# Side-chain choices in a minibinder for endonuclease PI-MtuI

A protein surface that mixes exposed hydrocarbon with charged groups poses a double problem: a binder must cover the nonpolar parts without stripping water from charges that it cannot pair. The site considered here, on endonuclease PI-MtuI from Mycobacterium tuberculosis, was of this kind, with leucine, valine and aromatic side chains lying among several arginines.

Target sequence: CLAEGTRIFDPVTGTTHRIEDVVDGRKPIHVVAAAKDGTLHARPVVSWFDQGTRDVIGLRIAGGAILWATPDHKVLTEYGWRAAGELRKGDRVAQPRRFDGFGDSAPIPARVQALADALDDKFLHDMLAEELRYSVIREVLPTRRARTFDLEVEELHTLVAEGVVVHN

Starting minibinder, 74 residues: GKKELAQQIIALLRKMAKIEPRSKELLDLIIEELEKDDPDVVEVENSLTAGQFSPANAPIELEALNLIEEMKKA

Structure prediction before any mutation:
Amino acid sequence: CLAEGTRIFDPVTGTTHRIEDVVDGRKPIHVVAAAKDGTLHARPVVSWFDQGTRDVIGLRIAGGAILWATPDHKVLTEYGWRAAGELRKGDRVAQPRRFDGFGDSAPIPARVQALADALDDKFLHDMLAEELRYSVIREVLPTRRARTFDLEVEELHTLVAEGVVVHN
Amino acid sequence: GKKELAQQIIALLRKMAKIEPRSKELLDLIIEELEKDDPDVVEVENSLTAGQFSPANAPIELEALNLIEEMKKA
């Protein structure tokens, strides 16, 4: 479950929503969803769940976003799906590389792209071509009580919440 | 100050390059910026986050990111 205040970007409308508004209003938004091959797609929300007040933990990601989730909520990591409660400072979670989920993009610096273009080394090219990057957890914040929600996402059963790929 | 922070970050990036030689060219590019008299700290941060480093480098990357944040304040 994801806490109240969690921000979800709709890539079809360009609107950022709070999860409680989506669920309370049963809004038929689209989300950014990750396929198994690491590519990103727009998918509709097809179910809305108010899961009541629960304990949530906070994962503060490099770049400043904080994901508040129940400890059992699955988060995509560089080792696959893991429960949020298993994650520690220094673990890495999946985020969109070229799409931040909130309408702003963090550009790849021109010098980095020029280096990739100049090298005959496939590694840097392949790395920059990936749609996901794996960003470091800077801090695990202590448990608090919050209203929590779930969404069901068509086909892919994932969404980007607070810029982090999570299961649903 | 900024010069001391830059030298600490450079040392961390050199450790990362030893652990992960395939990332050496990217890390050297970031080191070049940090060696300037007035480094562009946002460029350093954006270049580091453009990389995808091995799990063995995650603690070092975290420390470097924390020092970059301190460098922005200096």
């Amino acid at each position: 479950c994801l806490a109240e205040g969690t921000r979800i970007f709709d890539p079809v409308t360009g609107t950022t929503h709070r999860i409680e508004d989506v669920v309370d209003g049963r809004k038929p938004i689209h989300v950014v969803a990750a396929a198994k091959d690491g590519t990103l797609h727009a998918r509709p929300v097809v179910s809305w769940f108010d899961q009541g007040t629960r304990d949530v933990i906070g994962l503060r990601i490099a770049g400043g976003a904080i994901l508040w989730a129940t400890p059992d909520h699955k988060v995509l990591t560089e080792y696959g799906w893991r429960a949020a409660g298993e994650l520690r400072k220094g673990d890495r979670v999946a985020q969109p590389r070229r799409f931040d989920g909130f309408g702003d993009s963090a550009p790849i610096p021109a010098r980095v792209q020029a280096l990739a273009d100049a090298l005959d080394d496939k590694f840097l090219h392949d790395m920059l071509a990936e749609e996901l990057r794996y960003s470091v957890i800077r801090e695990v914040l202590p448990t608090r009580r919050a209203r929590t929600f779930d969404l069901e996402v068509e086909e892919l059963h994932t969404l980007v919440a607070e810029g982090v790929v999570v299961h649903n | 100050g900024k010069k001391e922070l830059a030298q600490q970050i450079i040392a961390l990036l050199r450790k990362m390059a030893k652990i992960e030689p395939r990332s050496k060219e990217l890390l050297d590019l970031i080191i070049e910026e940090l060696e300037k008299d007035d480094p562009d700290v946002v460029e350093v941060e954006n270049s580091l986050t453009a990389g995808q480093f091995s799990p063995a480098n995650a603690p070092i990357e975290l420390e470097a990111l924390n020092l970059i944040e301190e460098m922005k304040k200096a």

All structures and outcomes were computed rather than measured, and real binding may differ. Each trial made one edit to the best design so far, called the parent, and only improvements were carried forward.

## Trial 1: E61A

The E61A variant was expected to bind far more weakly than the parent. Binder Glu61, in helix 4, had formed a salt bridge with target Arg92 and packed against target Val136. The variant could not be placed reliably, but alanine lacks both the charge and the reach of glutamate, which probably explains the loss.

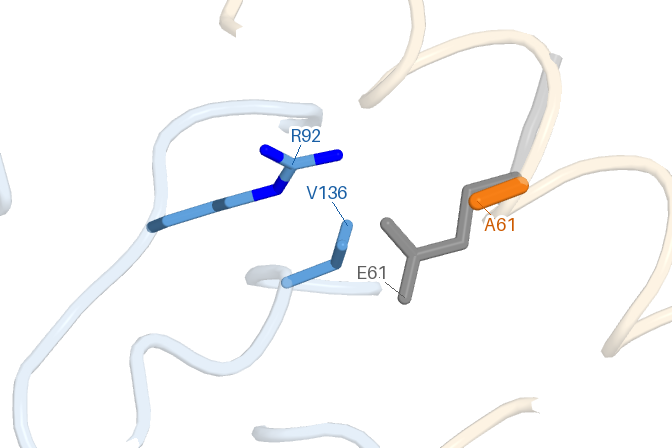
E61A laid onto the parent's pose, with the old side chain gray, the new one orange, and target Arg92 and Val136 blue. The close-ups each come from a single predicted structure, whose polar contacts are dashed; the text goes by what most predictions agree on, which may be fewer bonds.

## Trial 2: L26V

For L26V, the computed verdict was unfavorable. Leu26, in binder helix 2, had rested against target Val112, and no dependable pose emerged after the edit. Valine is also nonpolar, but it is shorter and less suited to a helix, so it may have filled this space less well.

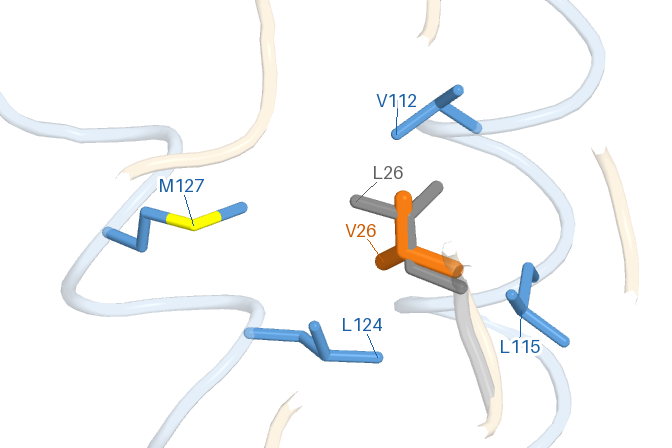
L26V with target Val112, Leu115, Leu124 and Met127.

## Trial 3: E61L

When modeled, E61L appeared to impair binding severely. Leucine could in principle have replaced the packing of binder Glu61 against target Val136, but not its salt bridge to target Arg92. Although the variant's placement was uncertain, the failure of both alanine and leucine suggested that the carboxylate mattered more than bulk.

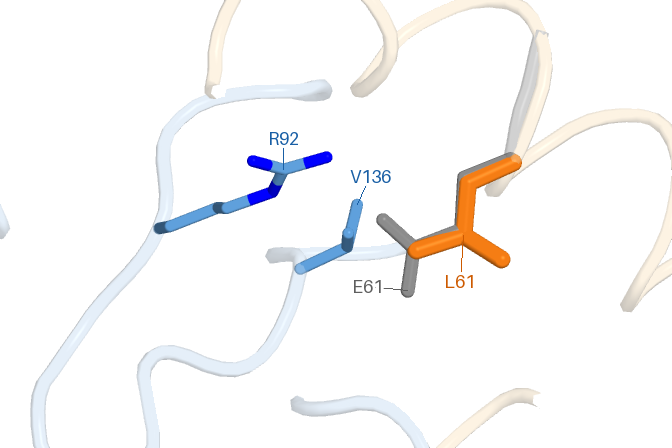
E61L superimposed on the parent's pose, beside target Arg92 and Val136.

## Trial 4: Q52V

Q52V was predicted to reduce affinity. Gln52, in a binder loop, had lain against target Met127 and Tyr134 and hydrogen-bonded to the backbone of the latter. The new contacts could not be established, but valine's short side chain cannot form that bond, a plausible source of the penalty.

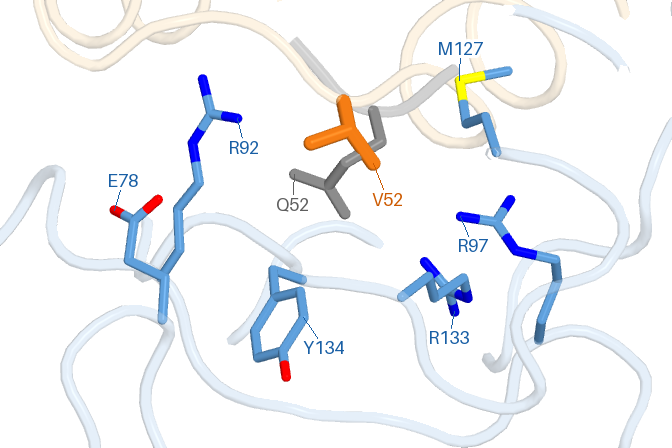
Q52V among target residues including Met127, Arg133 and Tyr134.

## Trial 5: L62V

The L62V variant was expected to bind more tightly, and it became the parent. In binder helix 4, Leu62 had contacted target Lys89, Val136 and Arg138, whereas valine kept only Lys89 and Val136. Elsewhere, binder Ala58 gained packing against target Gly90, and binder Leu65 against target Ala62. The smaller side chain may have let the helix settle closer, trading a local contact for a better overall fit.

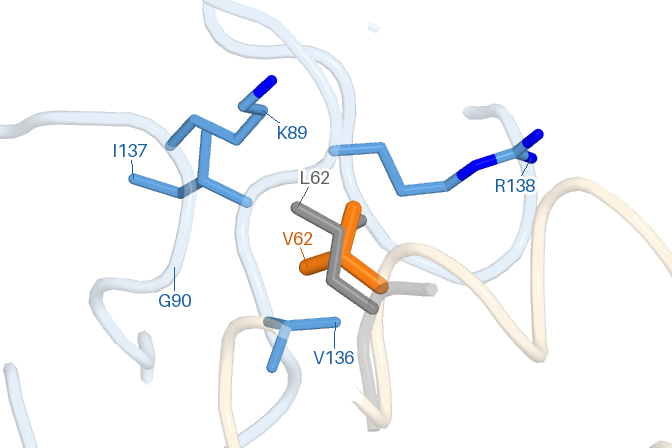
L62V with target Lys89, Gly90, Val136, Ile137 and Arg138.

## Trial 6: L26E

The prediction for L26E was strongly detrimental, and no trustworthy complex was obtained. The edit put a carboxylate where binder Leu26 had met target Val112. Burying a charge against hydrocarbon is costly, which may explain why glutamate fared so poorly here.

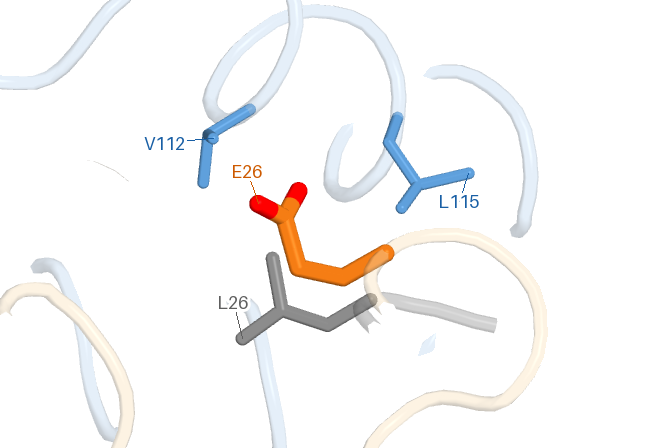
L26E laid onto the parent's pose, near target Val112 and Leu115.

## Trial 7: L29Y

In the model, L29Y appeared to weaken binding. Tyrosine in binder helix 2 touched the same target residues as leucine had, namely Arg111, Val112 and Leu115, and the backbone of binder Leu65 gained a hydrogen bond to target Arg138. These contacts did not explain the decline, although a broad ring may fit the patch less snugly.

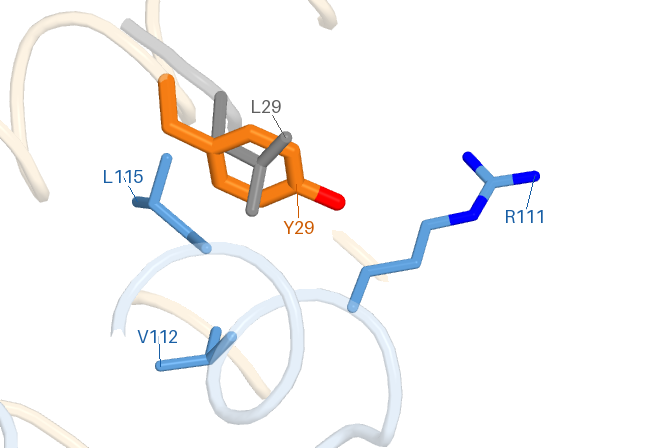
L29Y with target Arg111, Val112 and Leu115.

## Trial 8: R22Y

R22Y was computed to be an affinity-reducing edit. Arg22, in binder helix 2, had leaned on target Phe123, whereas tyrosine found no stable partner. A salt bridge from binder Glu69 to target Arg138 also disappeared. Arginine's flexible chain and positive charge can both suit an aromatic neighbor, and the stiffer tyrosine apparently could not substitute.

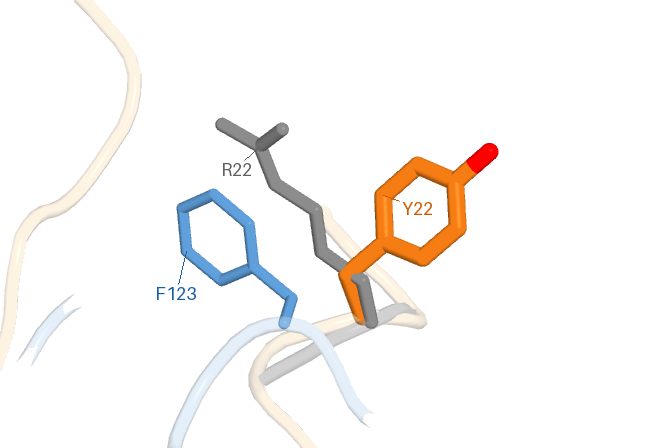
R22Y beside target Phe123.

## Trial 9: E43K

Much weaker binding was expected of the E43K variant. In the parent, Glu43 of binder helix 3 packed against target Pro109, but the variant's position was unresolved. Reversing the charge near an arginine-rich surface may have been unfavorable, although Glu43 had shown no salt bridge.

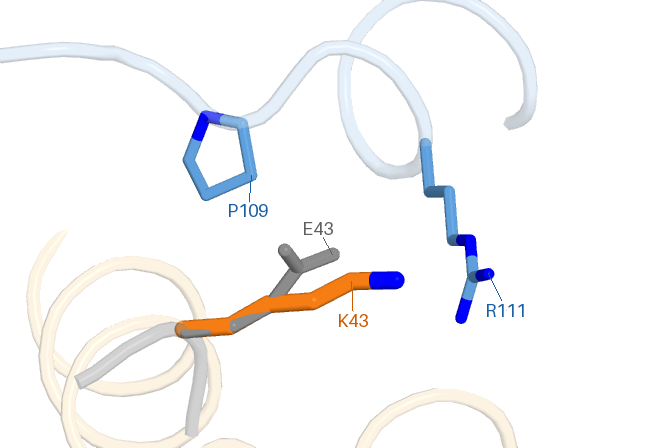
E43K overlaid on the parent's pose, with target Pro109 and Arg111.

## Trial 10: E43G

For E43G, the computed verdict was a large loss, again without a reliable pose. Glycine removed the binder side chain that had met target Pro109, and it also tends to destabilize helices. Since it added no positive charge, repulsion alone could not account for both results at this position. Glutamate itself probably contributed something useful.

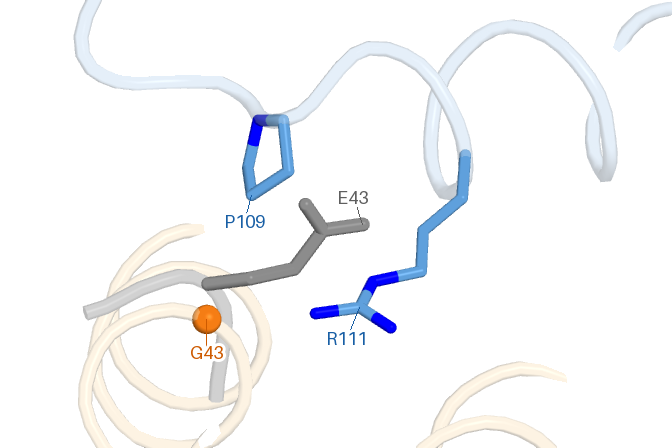
E43G with target Pro109 and Arg111.

## Trial 11: T49L

As modeled, T49L appeared to enhance binding, and it joined L62V in the parent. Thr49, in binder helix 3, had only grazed target Arg133. Leucine packed against target Ala62, while its backbone hydrogen-bonded to target Arg133. Greater nonpolar reach and a stronger preference for helices may have outweighed the accompanying loss of the salt bridge between binder Glu69 and target Arg138.

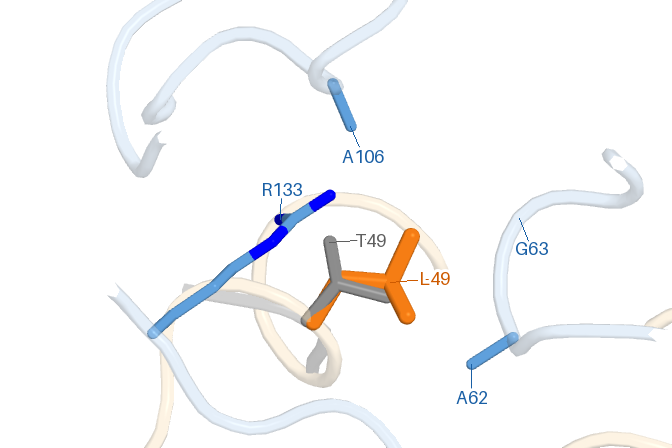
T49L with target Ala62, Gly63, Ala106 and Arg133.

## Trial 12: Q52N

Q52N was predicted to lower affinity sharply. In the binder loop, asparagine kept the contact with target Met127 and the bond to the backbone of target Tyr134, and added a hydrogen bond to target Arg97. However, it no longer packed against Tyr134. Binder Leu65 also lost touch with target Ala62, and binder Glu25 came near the like-charged target Asp121. Shortening the side chain by one methylene may have forced the binder to shift to preserve its bonding.

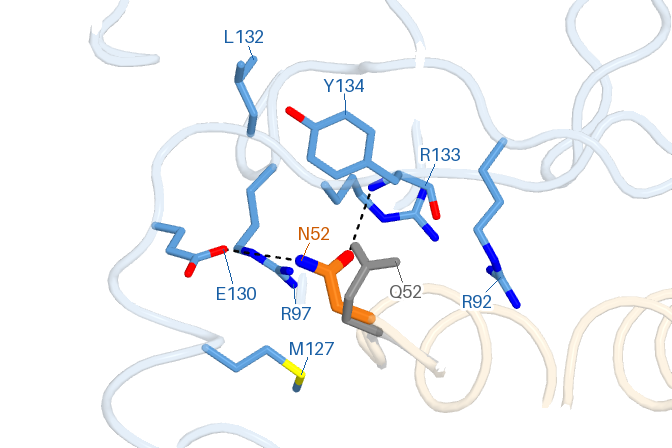
Q52N among target residues including Arg97, Met127 and Tyr134.

## Trial 13: L65H

The L65H variant was expected to bind far more tightly, and the edit was carried forward. Like leucine before it, histidine in binder helix 4 lay against target Ala62 and Arg138, and binder Glu69 now packed against that arginine too. So small a change in contacts did not fully explain the gain. A flat, polar ring may suit the neighborhood of a guanidinium group better than pure hydrocarbon does.

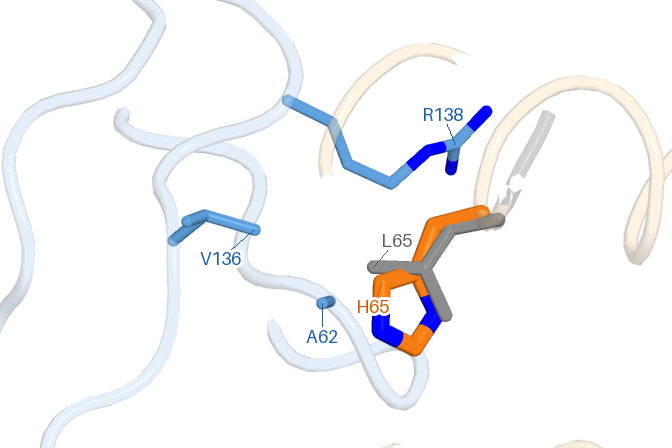
L65H with target Ala62, Val136 and Arg138.

## Trial 14: N46F

The prediction judged N46F highly detrimental. Asn46, in binder helix 3, had fitted against target Ala106 and Pro109, and the variant gave no convincing bound arrangement. A phenyl ring was perhaps too large for the space beside this target loop, even though its neighbors were nonpolar.

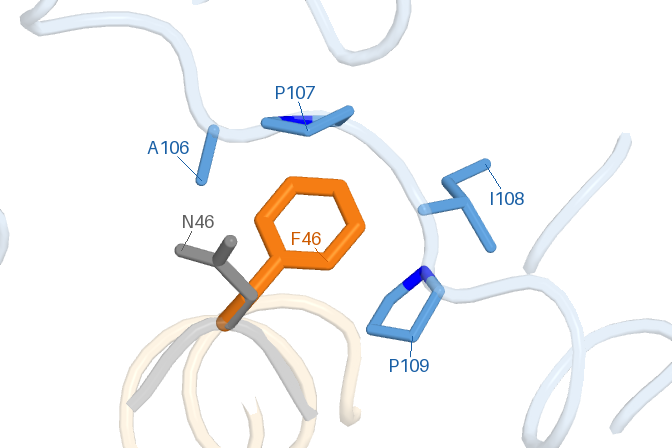
N46F laid onto the parent's pose, with target Ala106, Pro107, Ile108 and Pro109.

## Trial 15: N57Q

In the model, N57Q appeared to leave binding essentially unchanged, so the parent was retained. Asn57, in binder helix 4, had only brushed target Arg92, and glutamine did the same. Lengthening an amide side chain at so marginal a contact presumably offered little to gain or lose.

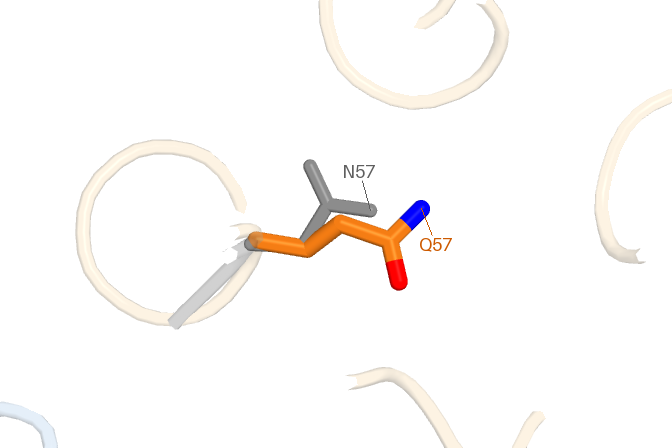
N57Q, with no target residue near enough to be drawn.

## The resulting design and the needs of the site

The best design combined T49L, L62V and L65H. It was predicted to bind far better than the start, and its interface was modeled with confidence.

Final sequence: GKKELAQQIIALLRKMAKIEPRSKELLDLIIEELEKDDPDVVEVENSLLAGQFSPANAPIEVEAHNLIEEMKKA

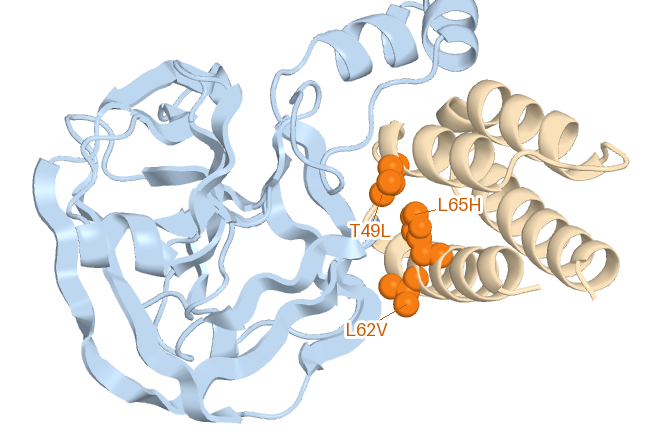
The final complex, with the target pale blue, the binder pale orange, and side chains that differ from the start as orange spheres.

Against the target's helices, the predictions favored leucine at binder positions 26 and 29, both meeting target Val112, and arginine at 22 beside target Phe123. Binder Glu32 and Glu33 paired with target Arg111, although neither was varied. In binder helix 3, the preferred residues were glutamate at 43, a compact asparagine at 46 and a nonpolar leucine at 49.

Against the target's strands, the predictions favored a full-length glutamine at binder position 52 for target Tyr134 and a carboxylate at 61 for target Arg92. A small nonpolar valine suited binder position 62, and histidine at 65, beside target Arg138, gave the largest computed gain.

The edits to avoid, by the same predictions, were those that removed the binder's acids at 43 or 61, shortened its side chains at 26 or 52, placed an acid at 26, or introduced large aromatic rings at 22, 29 or 46.